The binding site on this DUF7673 domain-containing protein from Thioalkalivibrio poses a mixed chemical problem. It is largely helical, and its tryptophans and tyrosines lie among acidic side chains. A binder has to cover the aromatic surfaces while leaving nearby charges with either water or a polar partner.

Target sequence: MPRIATVDADQALDRLLDVALNHSGQARSVRRVLLACYNAPEWPLDLSDLRGLDPDLQASALTAIGLFMEGSDLYKHRPEAPWQAIWDLACQETEDGDRTR

Starting nanobody (VHH): EVQLVESGGGLVQPGGSLRLSCAASGRTPPIYGMAWYRQAPGKGRELVAGIRPFDVTTYADSVKGRFTISRDNAKNTLYLQMNSLRPEDTAVYYCAALTERDRVGNTLPLEDMSYWGQGTLVTVSS

The two are predicted to dock like this:
């Protein structure tokens, strides 16, 4: 069975946050992982988004989900990160998607 | 359609404690902020405490150190822990949620709130 590489928590968060404000399909998926780990009922995670990520981003996303499952609040581990900008961009994407229907 | 339902109000003696809950039900869009407001008889509705994404909190000066706002994202529930209650805390307490982007930033102005609960009465009296 193929294995995703092991990534420590600090490396995982740094990698995800480095990508989070980019304007790409992978960045959109990364934002959704981070927001699901903040508020899963509000930001339900679509597992198909994970399959589109490069392997290092997949490993990082799984590590973040693991931290969430253990009860960690990711934003408290990186209080200096641009969480509000990530939130705002994801909200804008949701509004744009709703208008295309 | 989001419904906000407050609970936990009641009669309590000065110095006592109460915990208010606000459960959000229905389909919940992204929430830019939630807040507790209160309205005493003969007064306008005033902000008591607010919480924004990533636990950014604000409090009215009159309640700082006594009240704590928190949110349980898994239960989609907002809480207000009220300690050291005083007679002047007597009011109807309202839960409110902001679900639309505010052009001027991350304030929680009364007139911008998207949804309101029905209110729960808190009476602090001997």
């Amino acid at each position: 069975m193929p294995r995703i590489a092991t990534v420590d928590a600090d490396q995982a968060l740094d990698r995800l946050l480095d990508v989070a404000l980019n304007h790409s399909g992978q960045a959109r998926s990364v934002r959704r992982v981070l927001l699901a780990c903040y508020n899963a009922p509000e930001w339900p995670l679509d597992l198909s988004d994970l399959r589109g990520l490069d392997p290092d981003l997949q490993a990082s996303a799984l590590t973040a989900i693991g931290l969430f499952m253990e009860g960690s609040d990711l934003y408290k581990h990186r209080p200096e990160a641009p969480w509000q900008a990530i939130w705002d961009l994801a909200c804008q994407e949701t509004e744009d998607g709703d208008r295309t229907r | 359609e989001v419904q906000l339902v407050e609970s936990g109000g009641g009669l309590v003696q000065p110095g006592g404690s109460l915990r208010l809950s606000c459960a959000a039900s229905g389909r919940t869009p992204p929430i830019y902020g939630m807040a507790w407001y209160r309205q005493a008889p003969g007064k306008g509705r005033e902000l008591v405490a607010g919480i924004r994404p990533f636990d950014v909190t604000t409090y009215a000066d009159s309640v700082k150190g006594r009240f704590t706002i928190s949110r349980d994202n898994a239960k989609n529930t907002l809480y207000l822990q009220m300690n050291s209650l005083r007679p002047e805390d007597t009011a109807v307490y309202y839960c409110a949620a902001l679900t639309e982007r505010d052009r001027v930033g991350n304030t929680l102005p009364l007139e911008d709130m998207s949804y309101w609960g029905q209110g729960t009465l808190v009476t602090v009296s001997s």

Residues are numbered sequentially along each chain, without an antibody numbering scheme. All structures and effects on binding are computed rather than measured.

At the start, the binder's first two loops, CDR1 and CDR2, meet target Tyr38, Glu42, Trp87 and their neighbours, while Arg101 in CDR3 forms a salt bridge with target Asp88. Each variant is made from the baseline, the best design so far, and compared with it.

## Variant 1: Glu100Trp

For Glu100Trp, what is the direction of any change in predicted binding?

Result: Upward; binding is predicted to improve. The glutamate in CDR3 has no lasting contact with the target, whereas tryptophan lies against target Trp87, Cys91, Gln92 and Glu95. Its broad ring probably helps by covering this helical surface, and the substitution also removes a negative charge near an acidic patch. Elsewhere, binder Arg103 gains a salt bridge to target Asp88, and binder Tyr32 loses contact with target Cys91. This variant becomes the baseline.

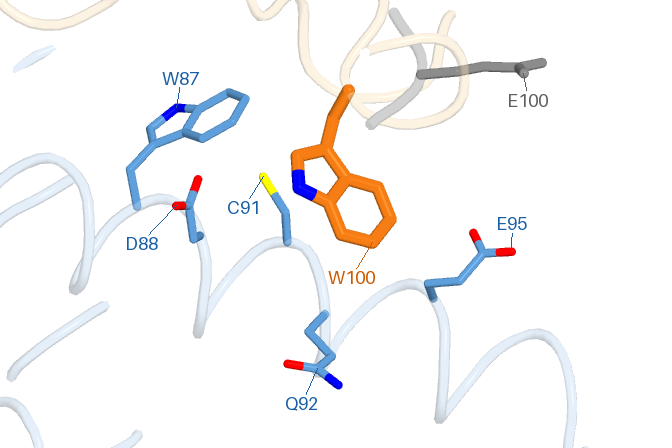
Glu100Trp, with the old side chain in gray, the new one in orange, and target Trp87, Asp88, Cys91, Gln92 and Glu95 in blue. In every panel, a dashed line is a polar contact in that particular model; the description keeps to bonds found in a majority of the models.

## Variant 2: Pro30Gly

How does Pro30Gly compare with the baseline in predicted affinity?

Result: It is predicted to fall short. Proline in CDR1 rests against target Trp43, Trp87 and Cys91. Glycine gives up these contacts and makes a backbone hydrogen bond to target Glu42, which apparently cannot repay the lost nonpolar surface. Glycine may also loosen the loop. The baseline keeps Pro30.

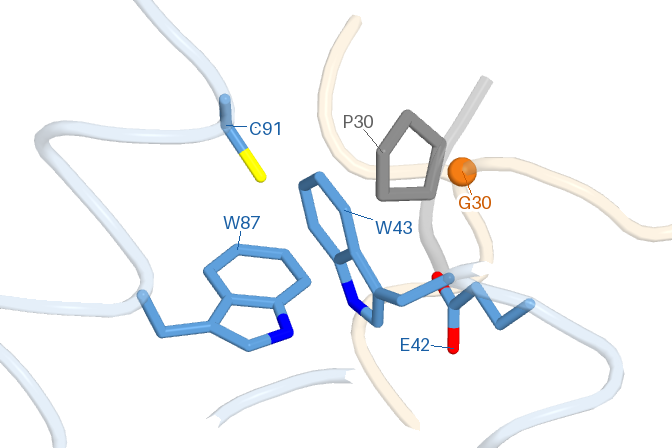
Pro30Gly beside target Glu42, Trp43, Trp87 and Cys91.

## Variant 3: Pro29Ala

Which way does modelled binding move with Pro29Ala?

Result: Nowhere; the prediction stays about flat. This CDR1 proline only grazes target Glu42, and alanine makes no consistent contact, so there seems to be little lost or gained. The substitution is not carried forward.

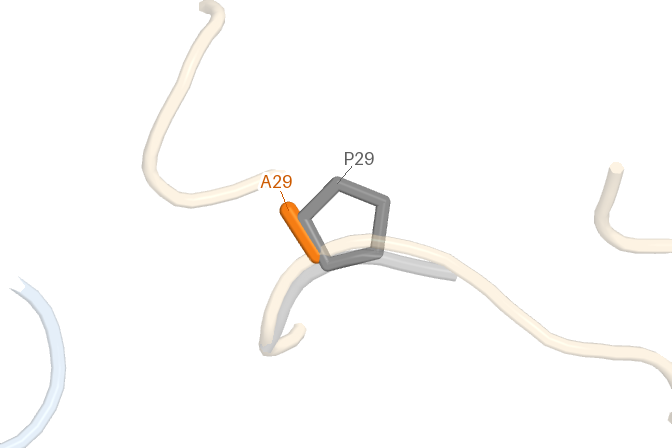
Pro29Ala, with no target residue close enough to be drawn.

## Variant 4: Phe54Tyr and Arg103Gly

Would Phe54Tyr with Arg103Gly be a gain or a loss for predicted binding?

Result: A large predicted loss. In the baseline, Phe54 of CDR2 sits among target Tyr38, Tyr75, Trp83 and Trp87, with a backbone hydrogen bond to Tyr38. Arg103 of CDR3 pairs with target Asp88. The variant cannot be placed reliably on the target, so its contacts are unknown. A hydroxyl added within the aromatic pocket could be costly, as could the missing salt bridge, but this pair cannot separate the two. The baseline stands.

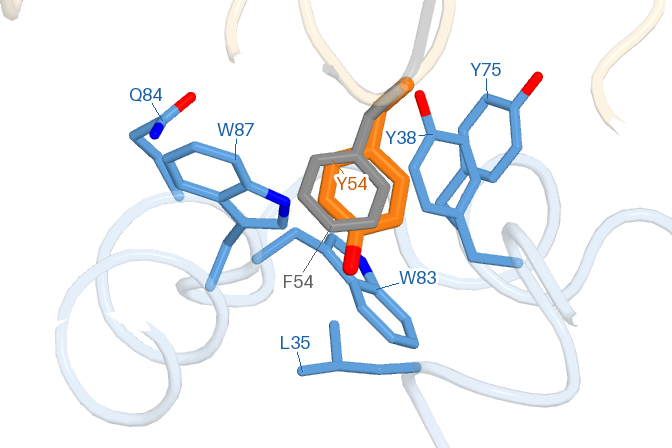
Phe54Tyr laid onto the baseline pose, among target Leu35, Tyr38, Tyr75, Trp83 and Trp87.

## Variant 5: Arg52Asn and Phe54Arg

Assume Arg52Asn and Phe54Arg are introduced. Is binding predicted to drop?

Result: Yes, it is predicted to drop sharply. Of these two CDR2 residues, Arg52 only brushes target Tyr38, while Phe54 fills the aromatic pocket. No dependable pose emerges for the variant. Putting a charge among those rings is a plausible cause, although Arg52Asn may contribute. Neither substitution is kept.

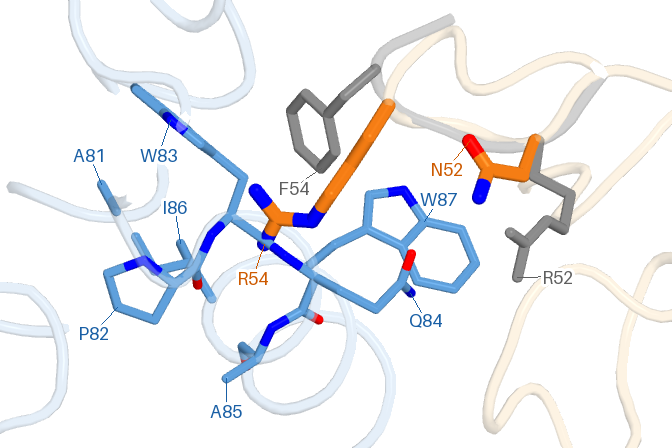
Phe54Arg and Arg52Asn laid onto the baseline pose, near target Trp83, Gln84 and Trp87.

## Variant 6: Gly33Ala and Trp100Glu

Is Gly33Ala with Trp100Glu harmful or helpful to the modelled complex?

Result: Harmful, by prediction. Position 33 in CDR1 has no stable target contact as either glycine or alanine. At binder position 100, glutamate hydrogen-bonds to target Trp87 and still touches Cys91, but it loses the tryptophan's contacts with target Gln92 and Glu95 and brings a negative charge near Asp88. Less coverage and some repulsion would agree with variant 1, though an effect of the alanine cannot be excluded. The baseline is unchanged.

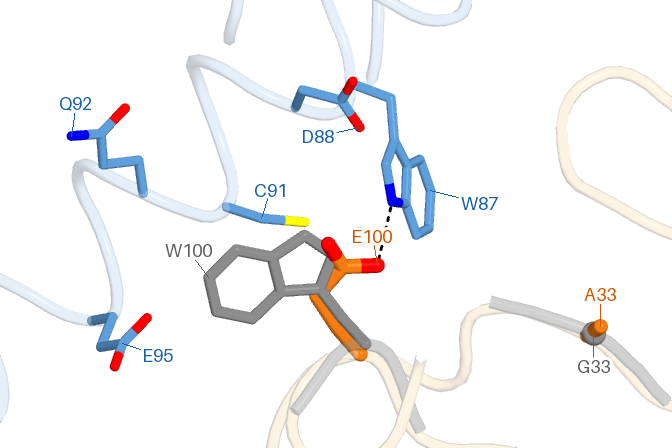
Trp100Glu and Gly33Ala with target Trp87, Asp88, Cys91, Gln92 and Glu95.

## Variant 7: Pro30Leu and Asp55Met

In which direction, if any, do Pro30Leu and Asp55Met change predicted binding?

Result: No clear change is predicted. Leucine in CDR1 keeps contact with target Trp43 and Cys91, exchanging Trp87 for Glu42 and Thr94. In CDR2, methionine loses the aspartate's hydrogen bond to target Tyr75, but still lies against that ring, reaches target Tyr38 and removes a like charge near target Asp73. Each exchange may be roughly even, or one substitution may offset the other. Neither is adopted.

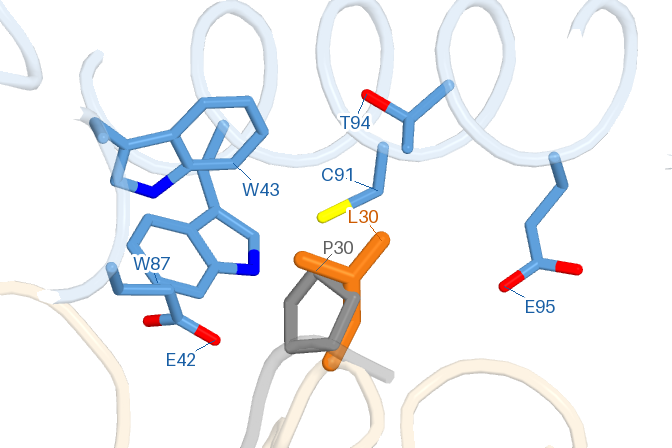
Pro30Leu beside target Glu42, Trp43, Trp87, Cys91 and Thr94.

## Variant 8: Pro53Val and Trp100Arg

How does the expected affinity of Pro53Val with Trp100Arg compare with the baseline's?

Result: It is expected to fall far short. Pro53 in CDR2 and Trp100 in CDR3 both lean on target Trp87, so the pair alters two partners of one ring. Arginine might seem suited to an acidic helix, but it may be a poor replacement for tryptophan's broad face. With no trustworthy pose and two simultaneous changes, the cause remains open. Both are set aside.

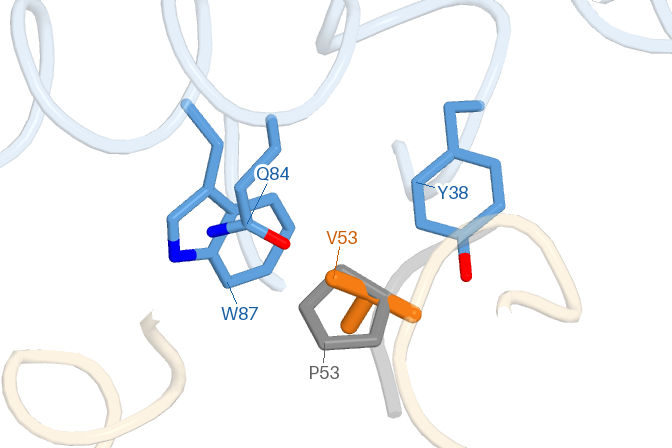
Pro53Val beside target Tyr38, Gln84 and Trp87.

## Variant 9: Phe54Met

Which way does computed binding move with Phe54Met?

Result: Steeply downward in the prediction. The variant has no reliable pose, and here a single CDR2 substitution is responsible. Methionine is hydrophobic but flexible, and lacks the flat ring that phenylalanine presents to target Tyr38, Tyr75, Trp83 and Trp87. This suggests that the pocket selects for shape as well as nonpolar character. Phe54 stays in the baseline.

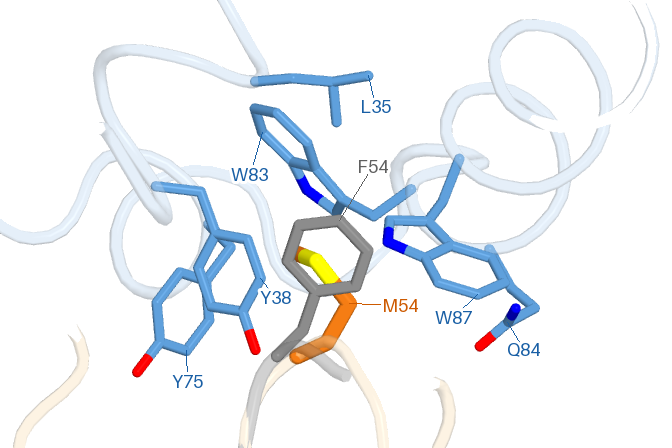
Phe54Met laid onto the baseline pose, among target Leu35, Tyr38, Tyr75, Trp83 and Trp87.

## Variant 10: Phe54Ile and Trp100Tyr

Would Phe54Ile with Trp100Tyr be a gain or a loss for modelled binding?

Result: A loss is predicted, and a large one. Isoleucine offers the target's aromatic pocket a shorter, branched side chain, while tyrosine offers a smaller ring to the helix around target Cys91. The modelled placement is too uncertain to give new contacts. Losing binder Phe54 could be enough, as in variant 9, so little can be concluded about tyrosine at position 100. Neither is retained.

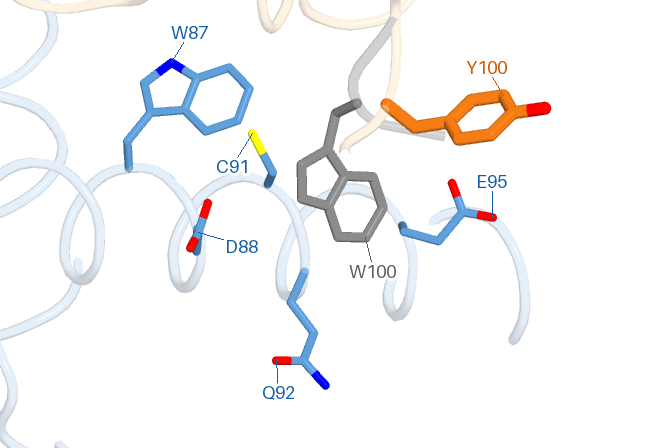
Trp100Tyr laid onto the baseline pose, beside target Trp87, Asp88, Cys91, Gln92 and Glu95.

## Variant 11: Tyr32Phe and Pro53Ile

Suppose Tyr32Phe and Pro53Ile are introduced. Is binding predicted to drop?

Result: No, it is predicted to rise. Phenylalanine in CDR1 keeps the tyrosine's contact with target Trp87 without the hydroxyl. Isoleucine in CDR2 preserves the proline's contact with that same ring and extends to target Gln84, which also gains a hydrogen bond from binder Asn106. Fuller nonpolar coverage here may explain the gain, though neither substitution can be credited alone. Both enter the baseline.

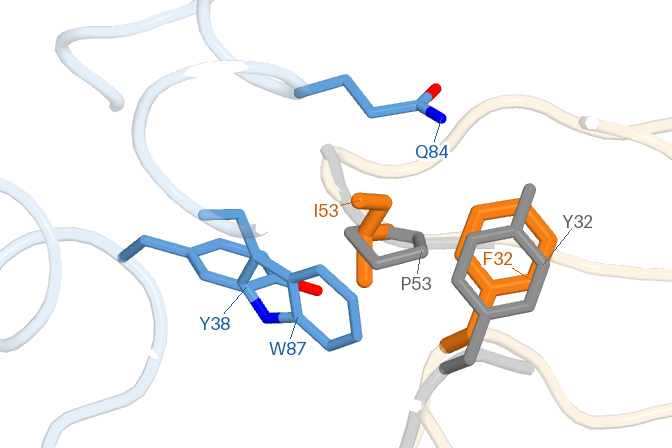
Pro53Ile and Tyr32Phe with target Tyr38, Gln84 and Trp87.

## Variant 12: Phe54His and Asp55Arg

Is Phe54His with Asp55Arg harmful or helpful to the modelled complex?

Result: It is predicted to be very harmful. Histidine keeps a ring in CDR2, but one smaller and more polar than the phenylalanine that occupies the pocket. Arginine could in principle complement target Asp73, yet it replaces an aspartate that hydrogen-bonds to target Tyr75. No credible pose is available to check either effect. A poorer pocket fit is a reasonable suspicion, and the baseline stands.

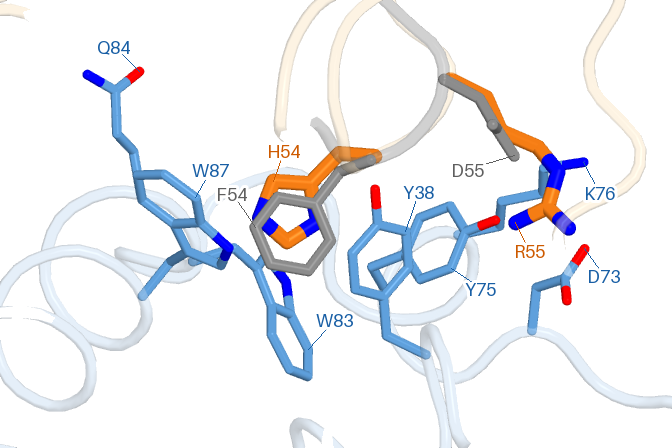
Phe54His and Asp55Arg laid onto the baseline pose, near target Tyr38, Asp73, Tyr75, Trp83 and Trp87.

## Variant 13: Phe54Tyr and Asn106Ser

For Phe54Tyr with Asn106Ser, what is the direction of any predicted change?

Result: Downward; binding is predicted to deteriorate greatly. The pair adds a hydroxyl to the CDR2 ring in the pocket and shortens the CDR3 residue that hydrogen-bonds to target Gln84. The variant's position on the target is unresolved. Phe54Tyr has now fared badly with two different partners, which points toward the hydroxyl without isolating it. Neither substitution is kept.

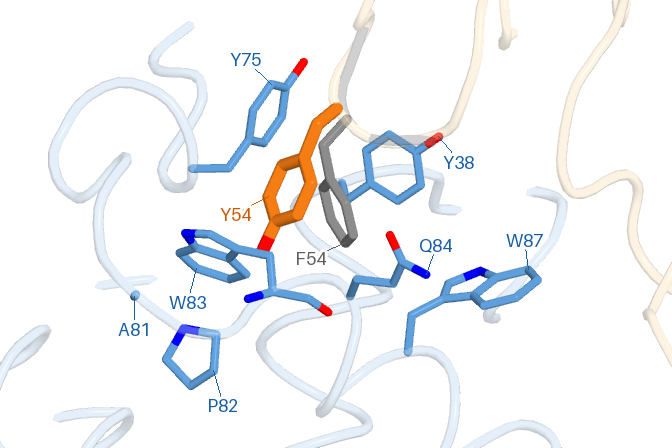
Phe54Tyr laid onto the baseline pose, near target Tyr38, Tyr75, Trp83, Gln84 and Trp87.

## Variant 14: Ser114Thr

How does Ser114Thr compare with the baseline in computed affinity?

Result: The two predictions match closely. Neither serine nor threonine at this CDR3 position holds a contact with the target, so the extra methyl group presumably has little to act on. The baseline keeps serine.

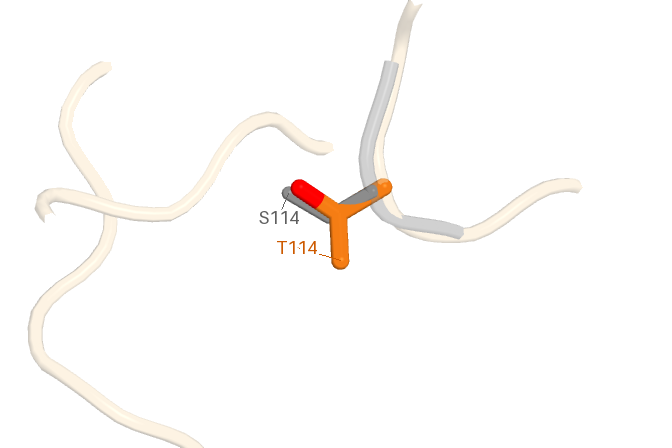
Ser114Thr, with no target residue near enough to be drawn.

## Variant 15: Pro29Arg and Pro30Tyr

Which way does predicted binding move with Pro29Arg and Pro30Tyr?

Result: Upward, according to the prediction. In the baseline's CDR1, Pro29 has no settled contact, and Pro30 rests on target Trp43, Trp87 and Cys91. The new arginine lies against target Glu42 and Trp43, making hydrogen bonds with Glu42 that involve both backbones. The tyrosine leaves the tryptophans to lie along target Cys91, Thr94 and Glu95, hydrogen-bonding to Thr94, Asp98 and the backbone of Glu95.

Other contacts shift too. Binder Arg27 gains a salt bridge to target Glu95, binder Thr28 a hydrogen bond to target Glu42, and binder Phe32 a contact with target Gln84. Binder Ile31 and Asn106 lose their hydrogen bonds to target Glu42 and Gln84, respectively. Replacing both prolines may let the loop settle against more polar partners, so the credit belongs to the pair. Both are carried forward.

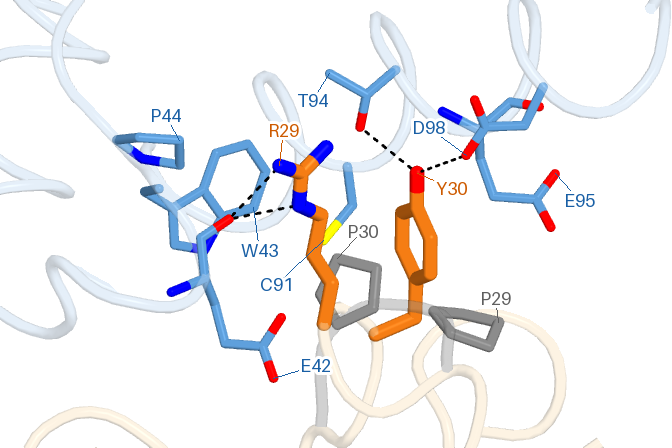
Pro30Tyr and Pro29Arg with target Glu42, Trp43, Cys91, Thr94, Glu95 and Asp98.

## Variant 16: Asp55Ser and Arg103Ser

Would Asp55Ser with Arg103Ser be a gain or a loss for expected binding?

Result: A predicted loss. Serine in CDR2 preserves the hydrogen bond and packing with target Tyr75 while removing a like charge near target Asp73. Serine in CDR3, however, forfeits the salt bridge to target Asp88. Elsewhere, binder Arg101 gains contact with target Glu95, and binder Phe54 loses contact with target Leu35. The missing salt bridge is the likeliest cause, although it is not tested alone. The baseline is unchanged.

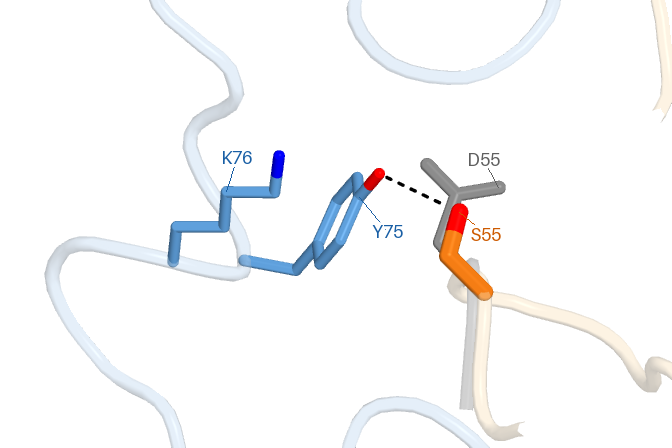
Asp55Ser beside target Tyr75 and Lys76.

## What the target favors

The best design is variant 15, which carries Pro29Arg, Pro30Tyr, Tyr32Phe, Pro53Ile and Glu100Trp. It is predicted to bind far better than the starting nanobody, and its interface is modelled with confidence.

Final sequence: EVQLVESGGGLVQPGGSLRLSCAASGRTRYIFGMAWYRQAPGKGRELVAGIRIFDVTTYADSVKGRFTISRDNAKNTLYLQMNSLRPEDTAVYYCAALTWRDRVGNTLPLEDMSYWGQGTLVTVSS

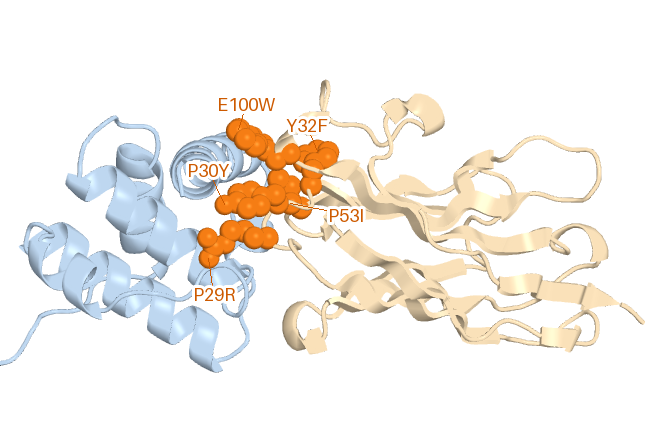
The whole final complex, with the target in pale blue, the binder in pale orange and the side chains that differ from the start as orange spheres.

The predictions favor a closely fitted nonpolar core. Binder position 54 calls for phenylalanine in the pocket of target Leu35, Tyr38, Tyr75, Trp83 and Trp87. Binder position 100 does best with tryptophan along the target helix from Trp87 to Glu95. Binder Phe32 and Ile53, favored as a pair, cover target Gln84 and Trp87.

Around this core, the predictions favor hydrogen-bonding and basic side chains facing the acidic rim. Binder Arg29 and Tyr30 together reach target Glu42, Thr94 and Asp98, while binder Arg27, Arg101 and Arg103 supply salt bridges. Binder position 55 appears more permissive, and small changes at positions with little contact offer no clear gain.

Above all, the predictions argue against replacing binder Phe54, since every variant that does so fares far worse, even with another ring or another hydrophobic residue. They also disfavor glycine at binder position 30 and glutamate at 100. Less certainly, because the evidence comes from paired substitutions, they disfavor arginine at 100 and the removal of binder Arg103 opposite target Asp88.